Biochemist: The target is a nitrogenase-associated protein from Methylocystaceae: MAHVIFYEKPGCAGNARQKALLVASGHEVEVRDLLTESWSPSSLRPYFGSKPLPEWFNAASPRIKSGEIDLEKVTPQEALVMMMLDPVLIRRPLMRIGDHCEAGFDSAAVDAWIGLKRTDETVSDVCVRSIANDAF

The starting minibinder is: SEVDNIKFRLRLLLKLLRYIRDNKKLSKEEVLDYQDEFVEIMTGTLKLMKKAGVEGDPEINELRRKIAEVAKVVLERHPNEEFYKVYLRVA

Modelled complex:
Amino acid sequence: MAHVIFYEKPGCAGNARQKALLVASGHEVEVRDLLTESWSPSSLRPYFGSKPLPEWFNAASPRIKSGEIDLEKVTPQEALVMMMLDPVLIRRPLMRIGDHCEAGFDSAAVDAWIGLKRTDETVSDVCVRSIANDAF
Amino acid sequence: SEVDNIKFRLRLLLKLLRYIRDNKKLSKEEVLDYQDEFVEIMTGTLKLMKKAGVEGDPEINELRRKIAEVAKVVLERHPNEEFYKVYLRVA
Repeated sequence: MAHVIFYEKPGCAGNARQKALLVASGHEVEVRDLLTESWSPSSLRPYFGSKPLPEWFNAASPRIKSGEIDLEKVTPQEALVMMMLDPVLIRRPLMRIGDHCEAGFDSAAVDAWIGLKRTDETVSDVCVRSIANDAF
Repeated sequence: SEVDNIKFRLRLLLKLLRYIRDNKKLSKEEVLDYQDEFVEIMTGTLKLMKKAGVEGDPEINELRRKIAEVAKVVLERHPNEEFYKVYLRVA
């Protein structure tokens, strides 16, 4: 049993399924709003660990899809500032257990990390289209 | 292009400064963290501007002016020596 701090986009069906799986697996889930959290570069950086920079981003976001943000030219410090100012860009969910931080939800990795209940449905970090447009 | 990248960075820095200016709930530690990020990104941007020779670009000149204006307000509210040194290079 783990106490998971789970940063979600409210209304995201994918995040809702991930939370439900964590609860069904016997974990305590403390939900927080990714979009309104007071992020700083320092508070965000641990969630990305050793992941390559493109994996820090919500690839589905319009600014990434349009090419407005060129991930080949963005530095890690610029990425963290952009995410602080526009949290829609952050890969979802962000999860923390004690000092351990992760970005994204990979069921096999989460199972290895804290244990998950087996289910017939695949759970991923891909959100179903939100009702609110998160493009500018 | 090199010039487009400079403009992107300047717009990002201006947004960061406005965020610091307008957010009354920031802790001392948060402001220091944001000021450190401004110093690092702005310093790198100034090097790119010098290398690219952008003295005549009206949009870059306008962005520079706006950055200096907001940076002055941020500096007055949150004194910081390294931030001040970079502000002098922009102003």

Structural biologist: Every structure and binding outcome here is predicted rather than measured.

Biochemist: What verdict would you give the first trial, Asp33Ala in the binder?

Structural biologist: Favourable; predicted binding goes up sharply, so Ala33 is carried forward. Asp33, on helix 2, hydrogen-bonds to target Ser40 and Ser42. Alanine loses those bonds, and binder Glu30 and Tyr34 lose theirs too. Meanwhile, on helix 1, Asn5 gains contact with target Lys73, and Phe8 with target Ile69. The binder may settle better there, though that hardly explains so large a gain.

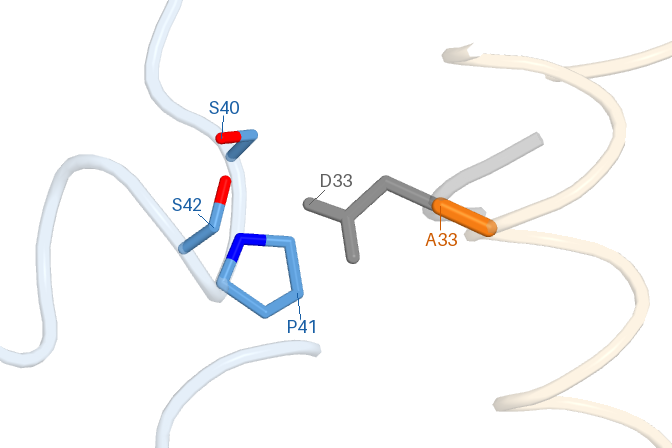
Asp33Ala, with the old side chain in gray, the new in orange, and target Ser40, Pro41 and Ser42 in blue. Here and below, any dashes link polar atoms that lie close in one sampled model; a bond that most other predictions lack is treated as absent in the text.

Biochemist: If Arg9Trp comes next, what happens to binding?

Structural biologist: Predicted binding decreases steeply. Arg9, on helix 1, lies against target Glu78 and forms a salt bridge with it. With tryptophan, the binder cannot be placed reliably. A bulky, neutral ring is probably a poor partner for that carboxylate.

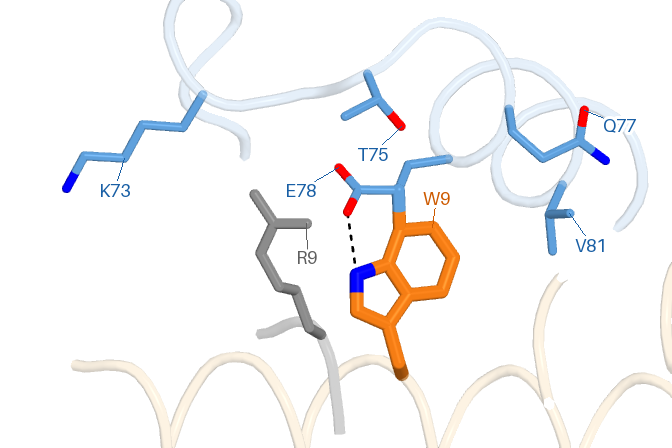
Arg9Trp, with target Lys73, Thr75, Gln77, Glu78 and Val81.

Biochemist: Is Arg9Asn/Tyr19Trp/Tyr34Leu/Ile41Arg harmful or helpful?

Structural biologist: Very harmful, the prediction says, and no dependable complex emerges. Beforehand, binder Arg9 pairs with target Glu78, Tyr19 touches target Met84 and Leu85, Tyr34 meets target Ser40 and Met84, and Ile41 rests on target Gln77 and Glu78. Losing the salt bridge or disturbing the packing could each matter, but the blame can't be divided.

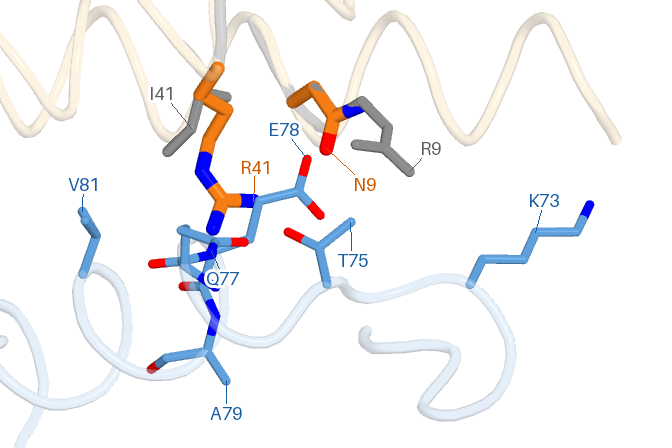
Ile41Arg and Arg9Asn, overlaid on the earlier design's pose, with target residues including Gln77, Glu78 and Val81.

Biochemist: How would you judge Arg9Lys?

Structural biologist: Favourable; modelled binding goes up a lot, making this the best design so far. Lysine keeps the packing and salt bridge with target Glu78 and adds a hydrogen bond to the backbone of target Lys73. Binder Ile41 also picks up target Val81. The compact amine may fit between its two partners better than arginine's broad guanidinium group.

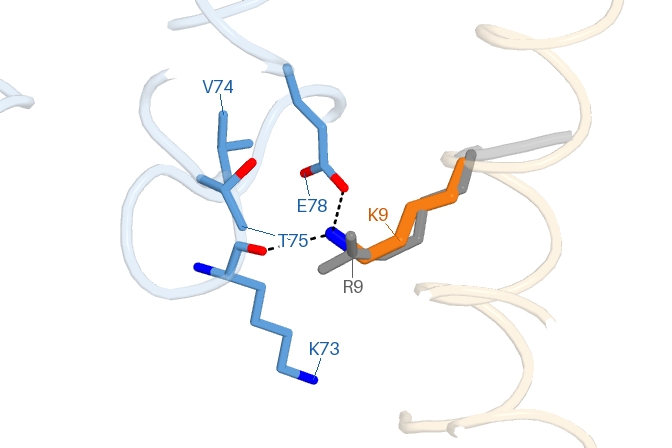
Arg9Lys, with target Lys73, Val74, Thr75 and Glu78.

Biochemist: With Lys9 in place, what does Leu12His do to binding?

Structural biologist: Binding is expected to decrease greatly. Leu12, on helix 1, nestles against target Glu78, Val81 and Met82. Histidine holds no lasting contact, and the binder docks differently. A polar ring seems ill suited to that largely greasy patch.

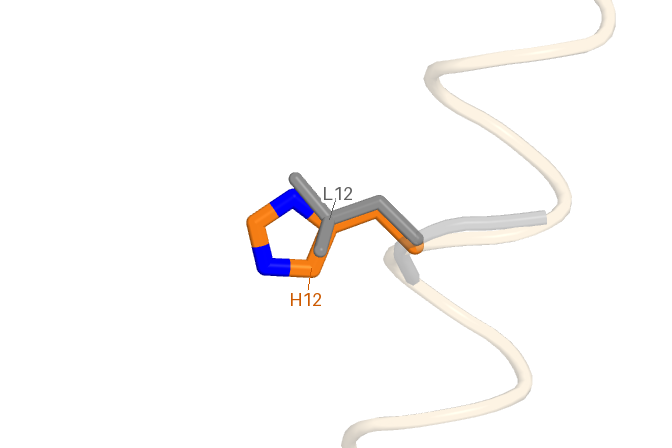
Leu12His, with the old binder overlaid on the new pose and no target residue near enough to draw.

Biochemist: Does Ile41Lys help or harm?

Structural biologist: It harms predicted binding badly. Ile41, on helix 2, sits against target Glu78 and Val81, and the lysine variant finds no convincing placement. Although a positive charge near glutamate sounds attractive, this spot appears to need nonpolar packing.

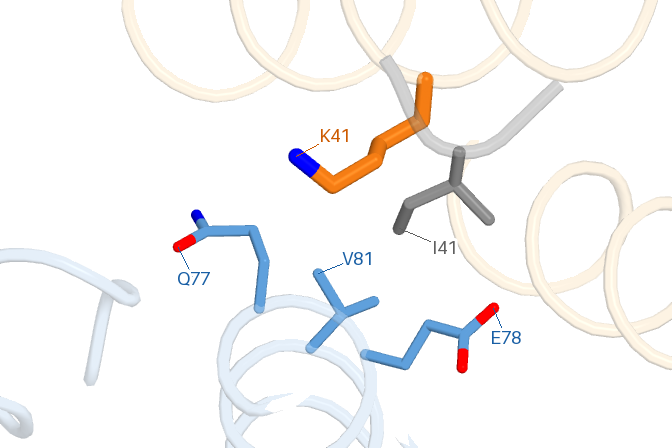
Ile41Lys, with target Gln77, Glu78 and Val81.

Biochemist: What is your verdict on Glu40Ile?

Structural biologist: Neutral; computed binding is about flat, so it isn't adopted. Either side chain on helix 2 leans on target Gln77, which suggests that contact doesn't depend on charge.

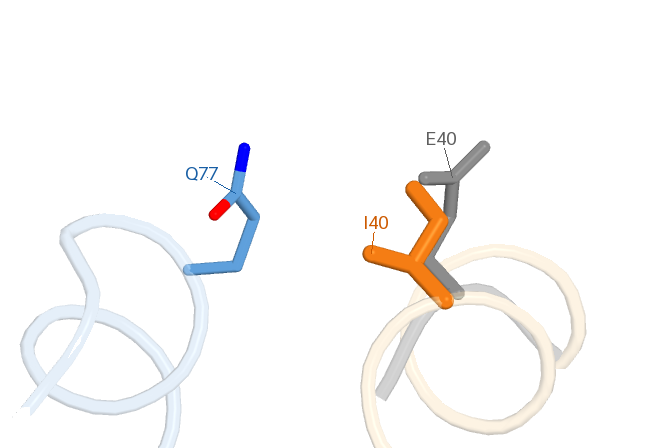
Glu40Ile, with target Gln77.

Biochemist: Suppose Ala33Asp puts the aspartate back. What happens?

Structural biologist: Predicted binding stays roughly put, and Ala33 remains. Neither residue holds on to the target in this trial, so aspartate doesn't recover its original hydrogen bonds. The effect of position 33 seems to depend on the rest of the binder, which now carries Lys9.

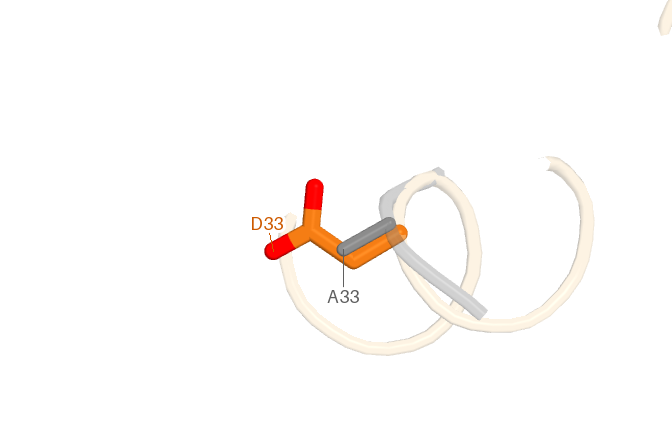
Ala33Asp, with no target residue close enough to show.

Biochemist: Is Phe8Ile/Lys9Tyr/Lys15Val/Tyr19Trp helpful or harmful?

Structural biologist: Strongly harmful, going by the prediction, which yields no trustworthy arrangement. All four lie on helix 1. Valine removes binder Lys15's possible repulsion with target Arg63, but tyrosine cannot replace Lys9's salt bridge. The other substitutions reshape Phe8, which touches target Ile69 and Met82, and Tyr19, which covers target Met84 and Leu85. Their separate effects are unknown.

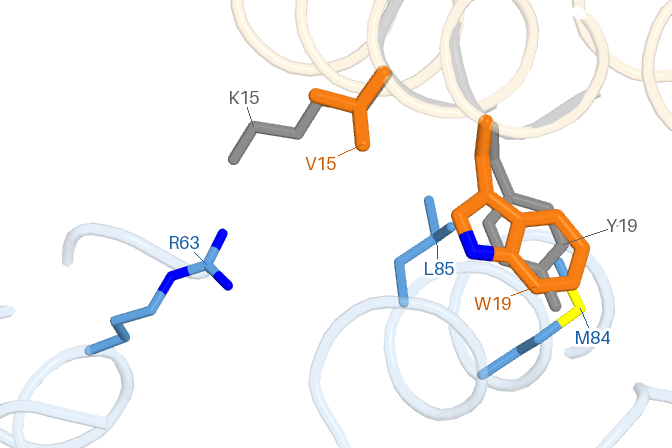
Tyr19Trp and Lys15Val, overlaid on the earlier design's pose, with target Arg63, Met84 and Leu85.

Biochemist: What verdict does Ala33Asp/Tyr34Ala/Glu37Ser/Glu40Ile get?

Structural biologist: Favourable; predicted binding goes up, and all four helix 2 substitutions enter the best design so far. Asp33 now hydrogen-bonds to target Ser40 and Ser42, including the latter's backbone, and presses against target Pro41. Binder Glu30 regains its bond to target Ser38. Ala34 gives up tyrosine's contacts with target Ser40 and Met84. Ser37 keeps a hydrogen bond to target Gln77 but sheds glutamate's packing, while Ile40 still touches that glutamine.

Smaller neighbours and less nearby negative charge may let Asp33 reach the serines, whose hydroxyls suit a carboxylate. Ala33Asp and Glu40Ile are each neutral alone, and no single substitution can take the credit.

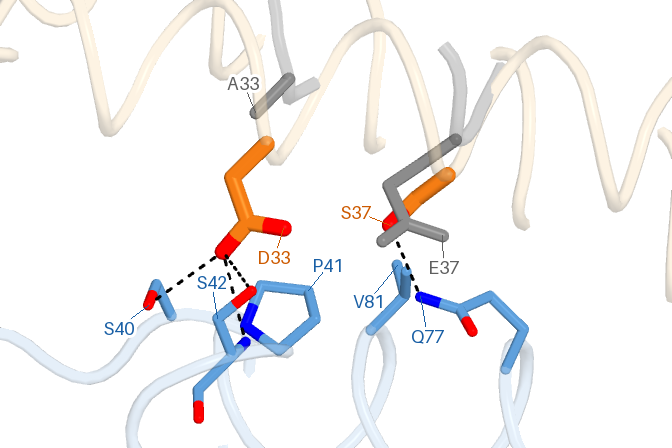
Glu37Ser and Ala33Asp, with target Ser40, Pro41, Ser42, Gln77 and Val81.

Biochemist: From there, what happens with Leu12Phe/Glu30Asp/Asp33Glu/Ile41Thr?

Structural biologist: Modelled binding decreases markedly. Phe12 keeps leucine's contacts and adds target Leu85, but the shorter Asp30 misses target Ser38, and Glu33 loses target Ser40. Thr41 retains only target Glu78, and binder Ile40 leaves target Gln77. The thinner contact along helix 2 may outweigh anything the ring adds.

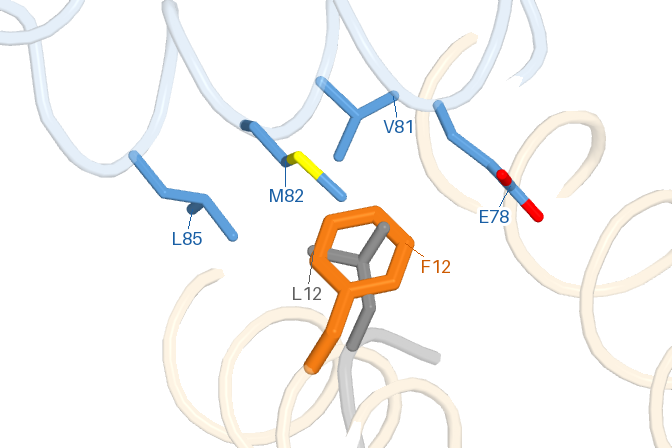
Leu12Phe, with target Glu78, Val81, Met82 and Leu85.

Biochemist: Would Phe8Tyr/Tyr19Trp/Asp33Leu/Ser37Thr hurt or help?

Structural biologist: It is predicted to hurt severely, and the binder shifts. Tyr8 trades target Ile69 and Met82 for Arg63 and Asp86, and Trp19 loses target Leu85. Leu33 cannot hydrogen-bond to the target serines, and Thr37 moves from target Gln77 to Glu78 and Val81. Binder Lys9 also loses its bond to the target backbone. New contacts form around target Leu85, but apparently don't compensate.

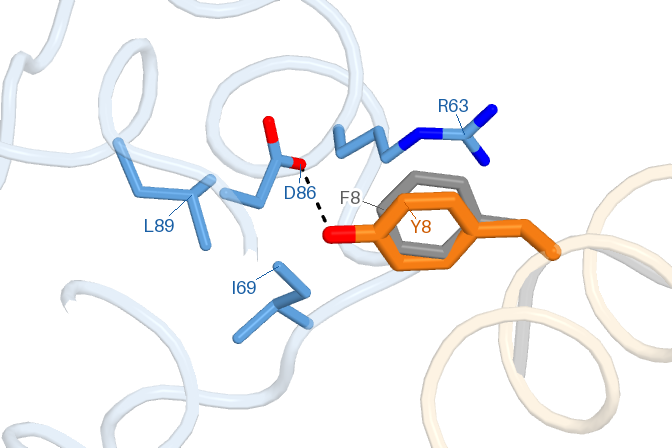
Phe8Tyr, with the old binder overlaid on the new pose, and target Arg63, Ile69, Asp86 and Leu89.

Biochemist: How do you rate the binder's Tyr84Glu?

Structural biologist: Neutral; expected binding is essentially flat, so tyrosine stays. This position is on helix 4, where neither side chain makes a sustained contact with the target.

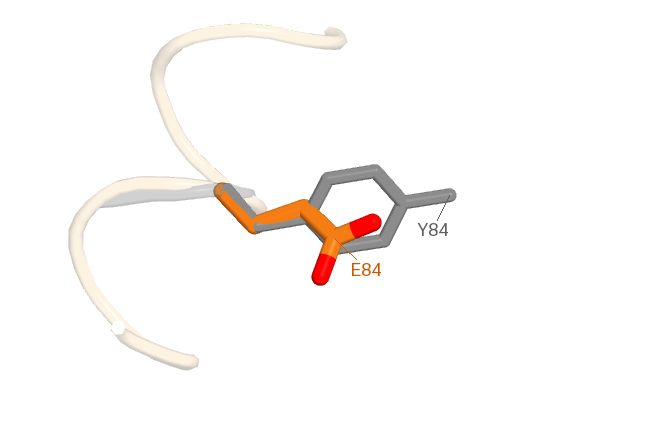
Binder Tyr84Glu, with no target residue within drawing range.

Biochemist: What happens to binding with Ile40Val?

Structural biologist: It stays about level in the prediction, and Ile40 is kept. Valine still reaches target Gln77, and binder Ser37 now rests against that residue too. Isoleucine's extra carbon looks dispensable.

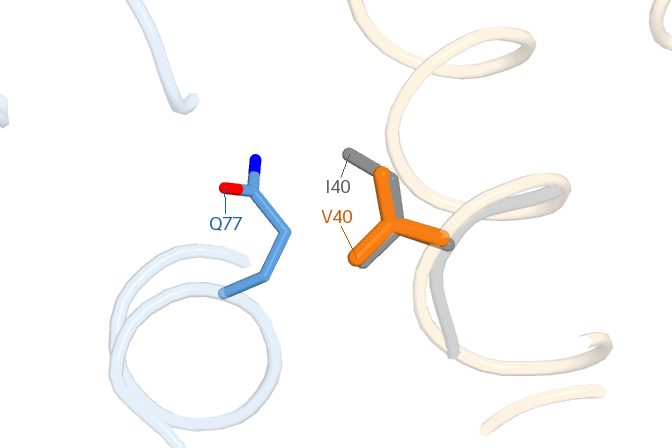
Ile40Val, with target Gln77.

Biochemist: Is Ser1Trp/Asn5Glu/Leu12Tyr/Ser37Leu harmful or helpful?

Structural biologist: Very harmful, as computed, with no reliable docking. Beforehand, binder Ser1 only grazes target Lys73, Asn5 lies against that lysine, Leu12 covers the patch around target Val81, and Ser37 bonds to target Gln77. Tyrosine might crowd the patch, and leucine's side chain can't make serine's hydrogen bond, but neither cause is isolated.

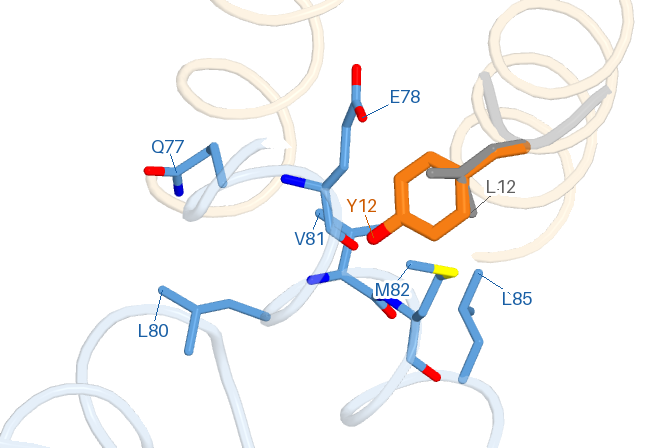
Leu12Tyr, overlaid on the earlier design's pose, with target residues including Glu78, Val81 and Met82.

Biochemist: Your verdict on Lys7Arg?

Structural biologist: Neutral; predicted binding hardly moves, and lysine stays. Although position 7 is on helix 1, neither residue engages the target steadily, and the charge is unchanged.

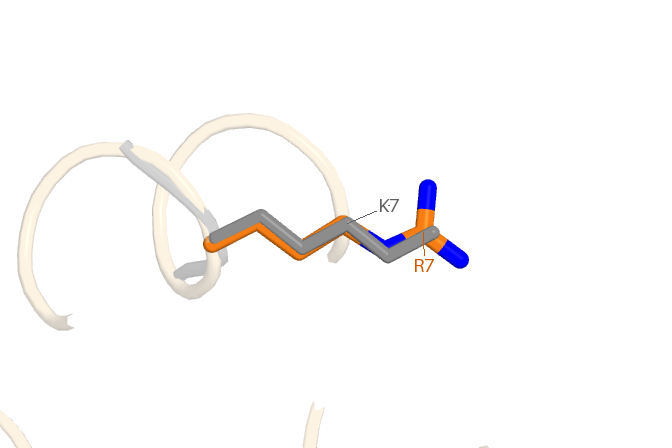
Lys7Arg, with no target residue near enough to appear.

Biochemist: If Leu46Met/Pro58Lys/Glu81Asp/Phe83Met goes into the binder, what happens?

Structural biologist: Modelled binding stays much the same, so none is carried forward. These positions, spread over helices 2, 3 and 4, have no persistent target contact before or after.

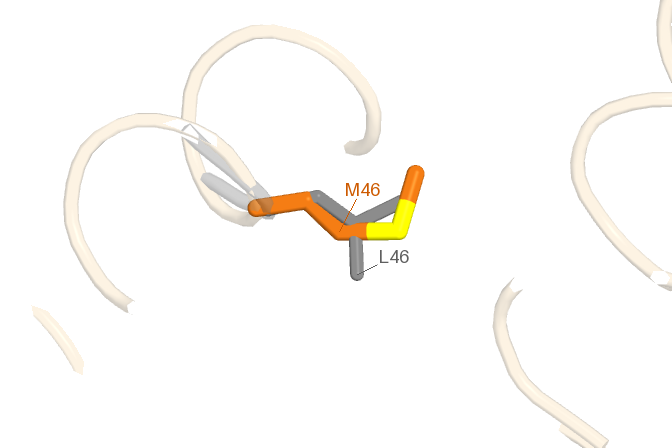
Leu46Met, with no target residue close enough to draw.

Biochemist: Does Leu12Trp/Asp33Thr/Ser37Asn/Ile40Thr help or harm?

Structural biologist: It does great harm to predicted binding. Trp12 leaves target Glu78 and Val81, keeping Met82 and reaching Arg63, Leu85, Asp86 and Leu89. Binder Thr33 and Glu30 make none of the earlier bonds to the target serines, while Asn37 and Thr40 still meet target Gln77. The displaced packing and lost hydrogen bonds are both plausible causes.

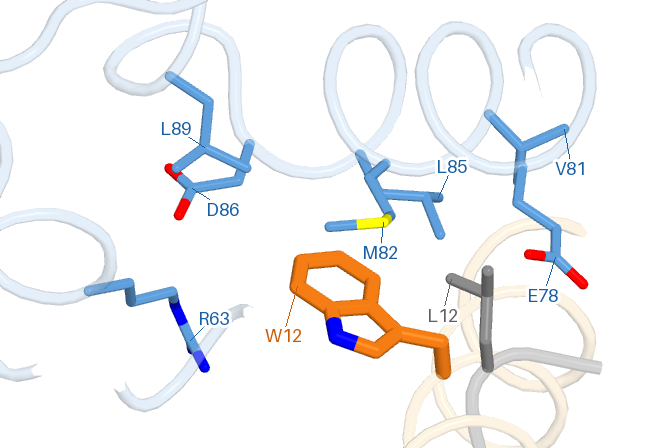
Leu12Trp, with target Arg63, Glu78, Val81, Met82, Leu85, Asp86 and Leu89.

Biochemist: What verdict would you give Ile40Gln?

Structural biologist: Neutral; computed binding is near flat, and isoleucine remains. Glutamine lies against target Gln77 as isoleucine does, so polar and nonpolar side chains both seem acceptable.

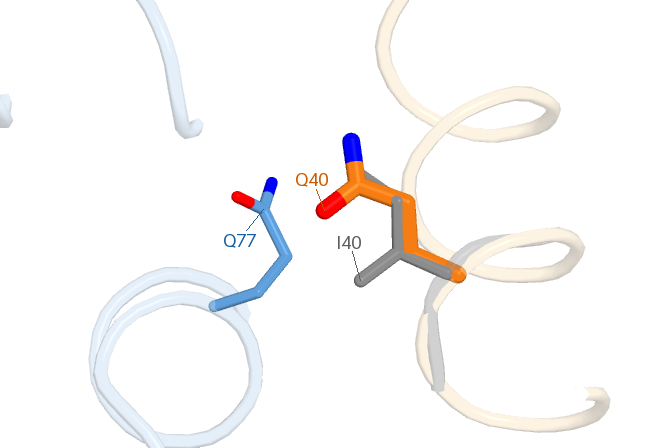
Ile40Gln, with target Gln77.

Biochemist: Which design is best overall?

Structural biologist: The one carrying Arg9Lys/Tyr34Ala/Glu37Ser/Glu40Ile, with Asp33 restored. It is predicted to bind far better than the start, and its modelled interface is well defined. Its sequence is: SEVDNIKFKLRLLLKLLRYIRDNKKLSKEEVLDAQDSFVIIMTGTLKLMKKAGVEGDPEINELRRKIAEVAKVVLERHPNEEFYKVYLRVA

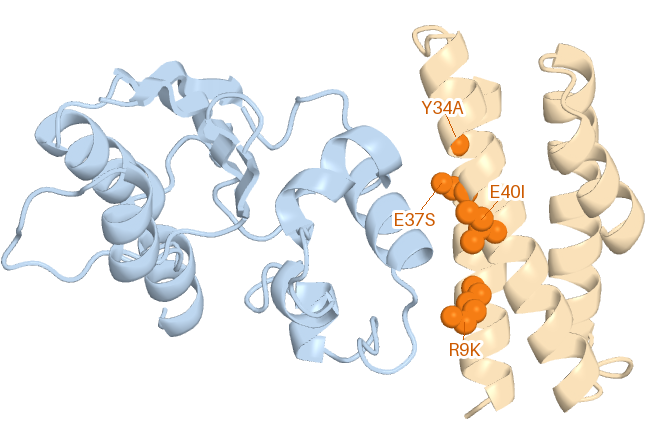
The final complex, with the target in pale blue, the binder in pale orange, and side chains that differ from the start as orange spheres.

Biochemist: So what does this target want from a binder?

Structural biologist: The predictions favour two helices gripping the target helix that carries Gln77 through Leu85. At the centre, they prefer medium-sized aliphatic residues, binder Leu12 and Ile41, against target Glu78 and Val81. Beside them, binder Lys9 pairs with target Glu78 and bonds to the backbone of target Lys73. Binder Phe8, Leu16 and Tyr19 extend the nonpolar contact, though no trial isolates them.

At the edge, they favour binder Glu30 and Asp33 bonding to target Ser38, Ser40 and Ser42, in company with small residues at binder positions 34 and 37. Binder position 40 tolerates varied side chains, and substitutions away from the interface change little.

They disfavour tryptophan at binder position 9, histidine at 12 and lysine at 41. Larger aromatics at 12 and tryptophan at 19 also appear only in much poorer variants, but always alongside other substitutions, so that warning is less certain.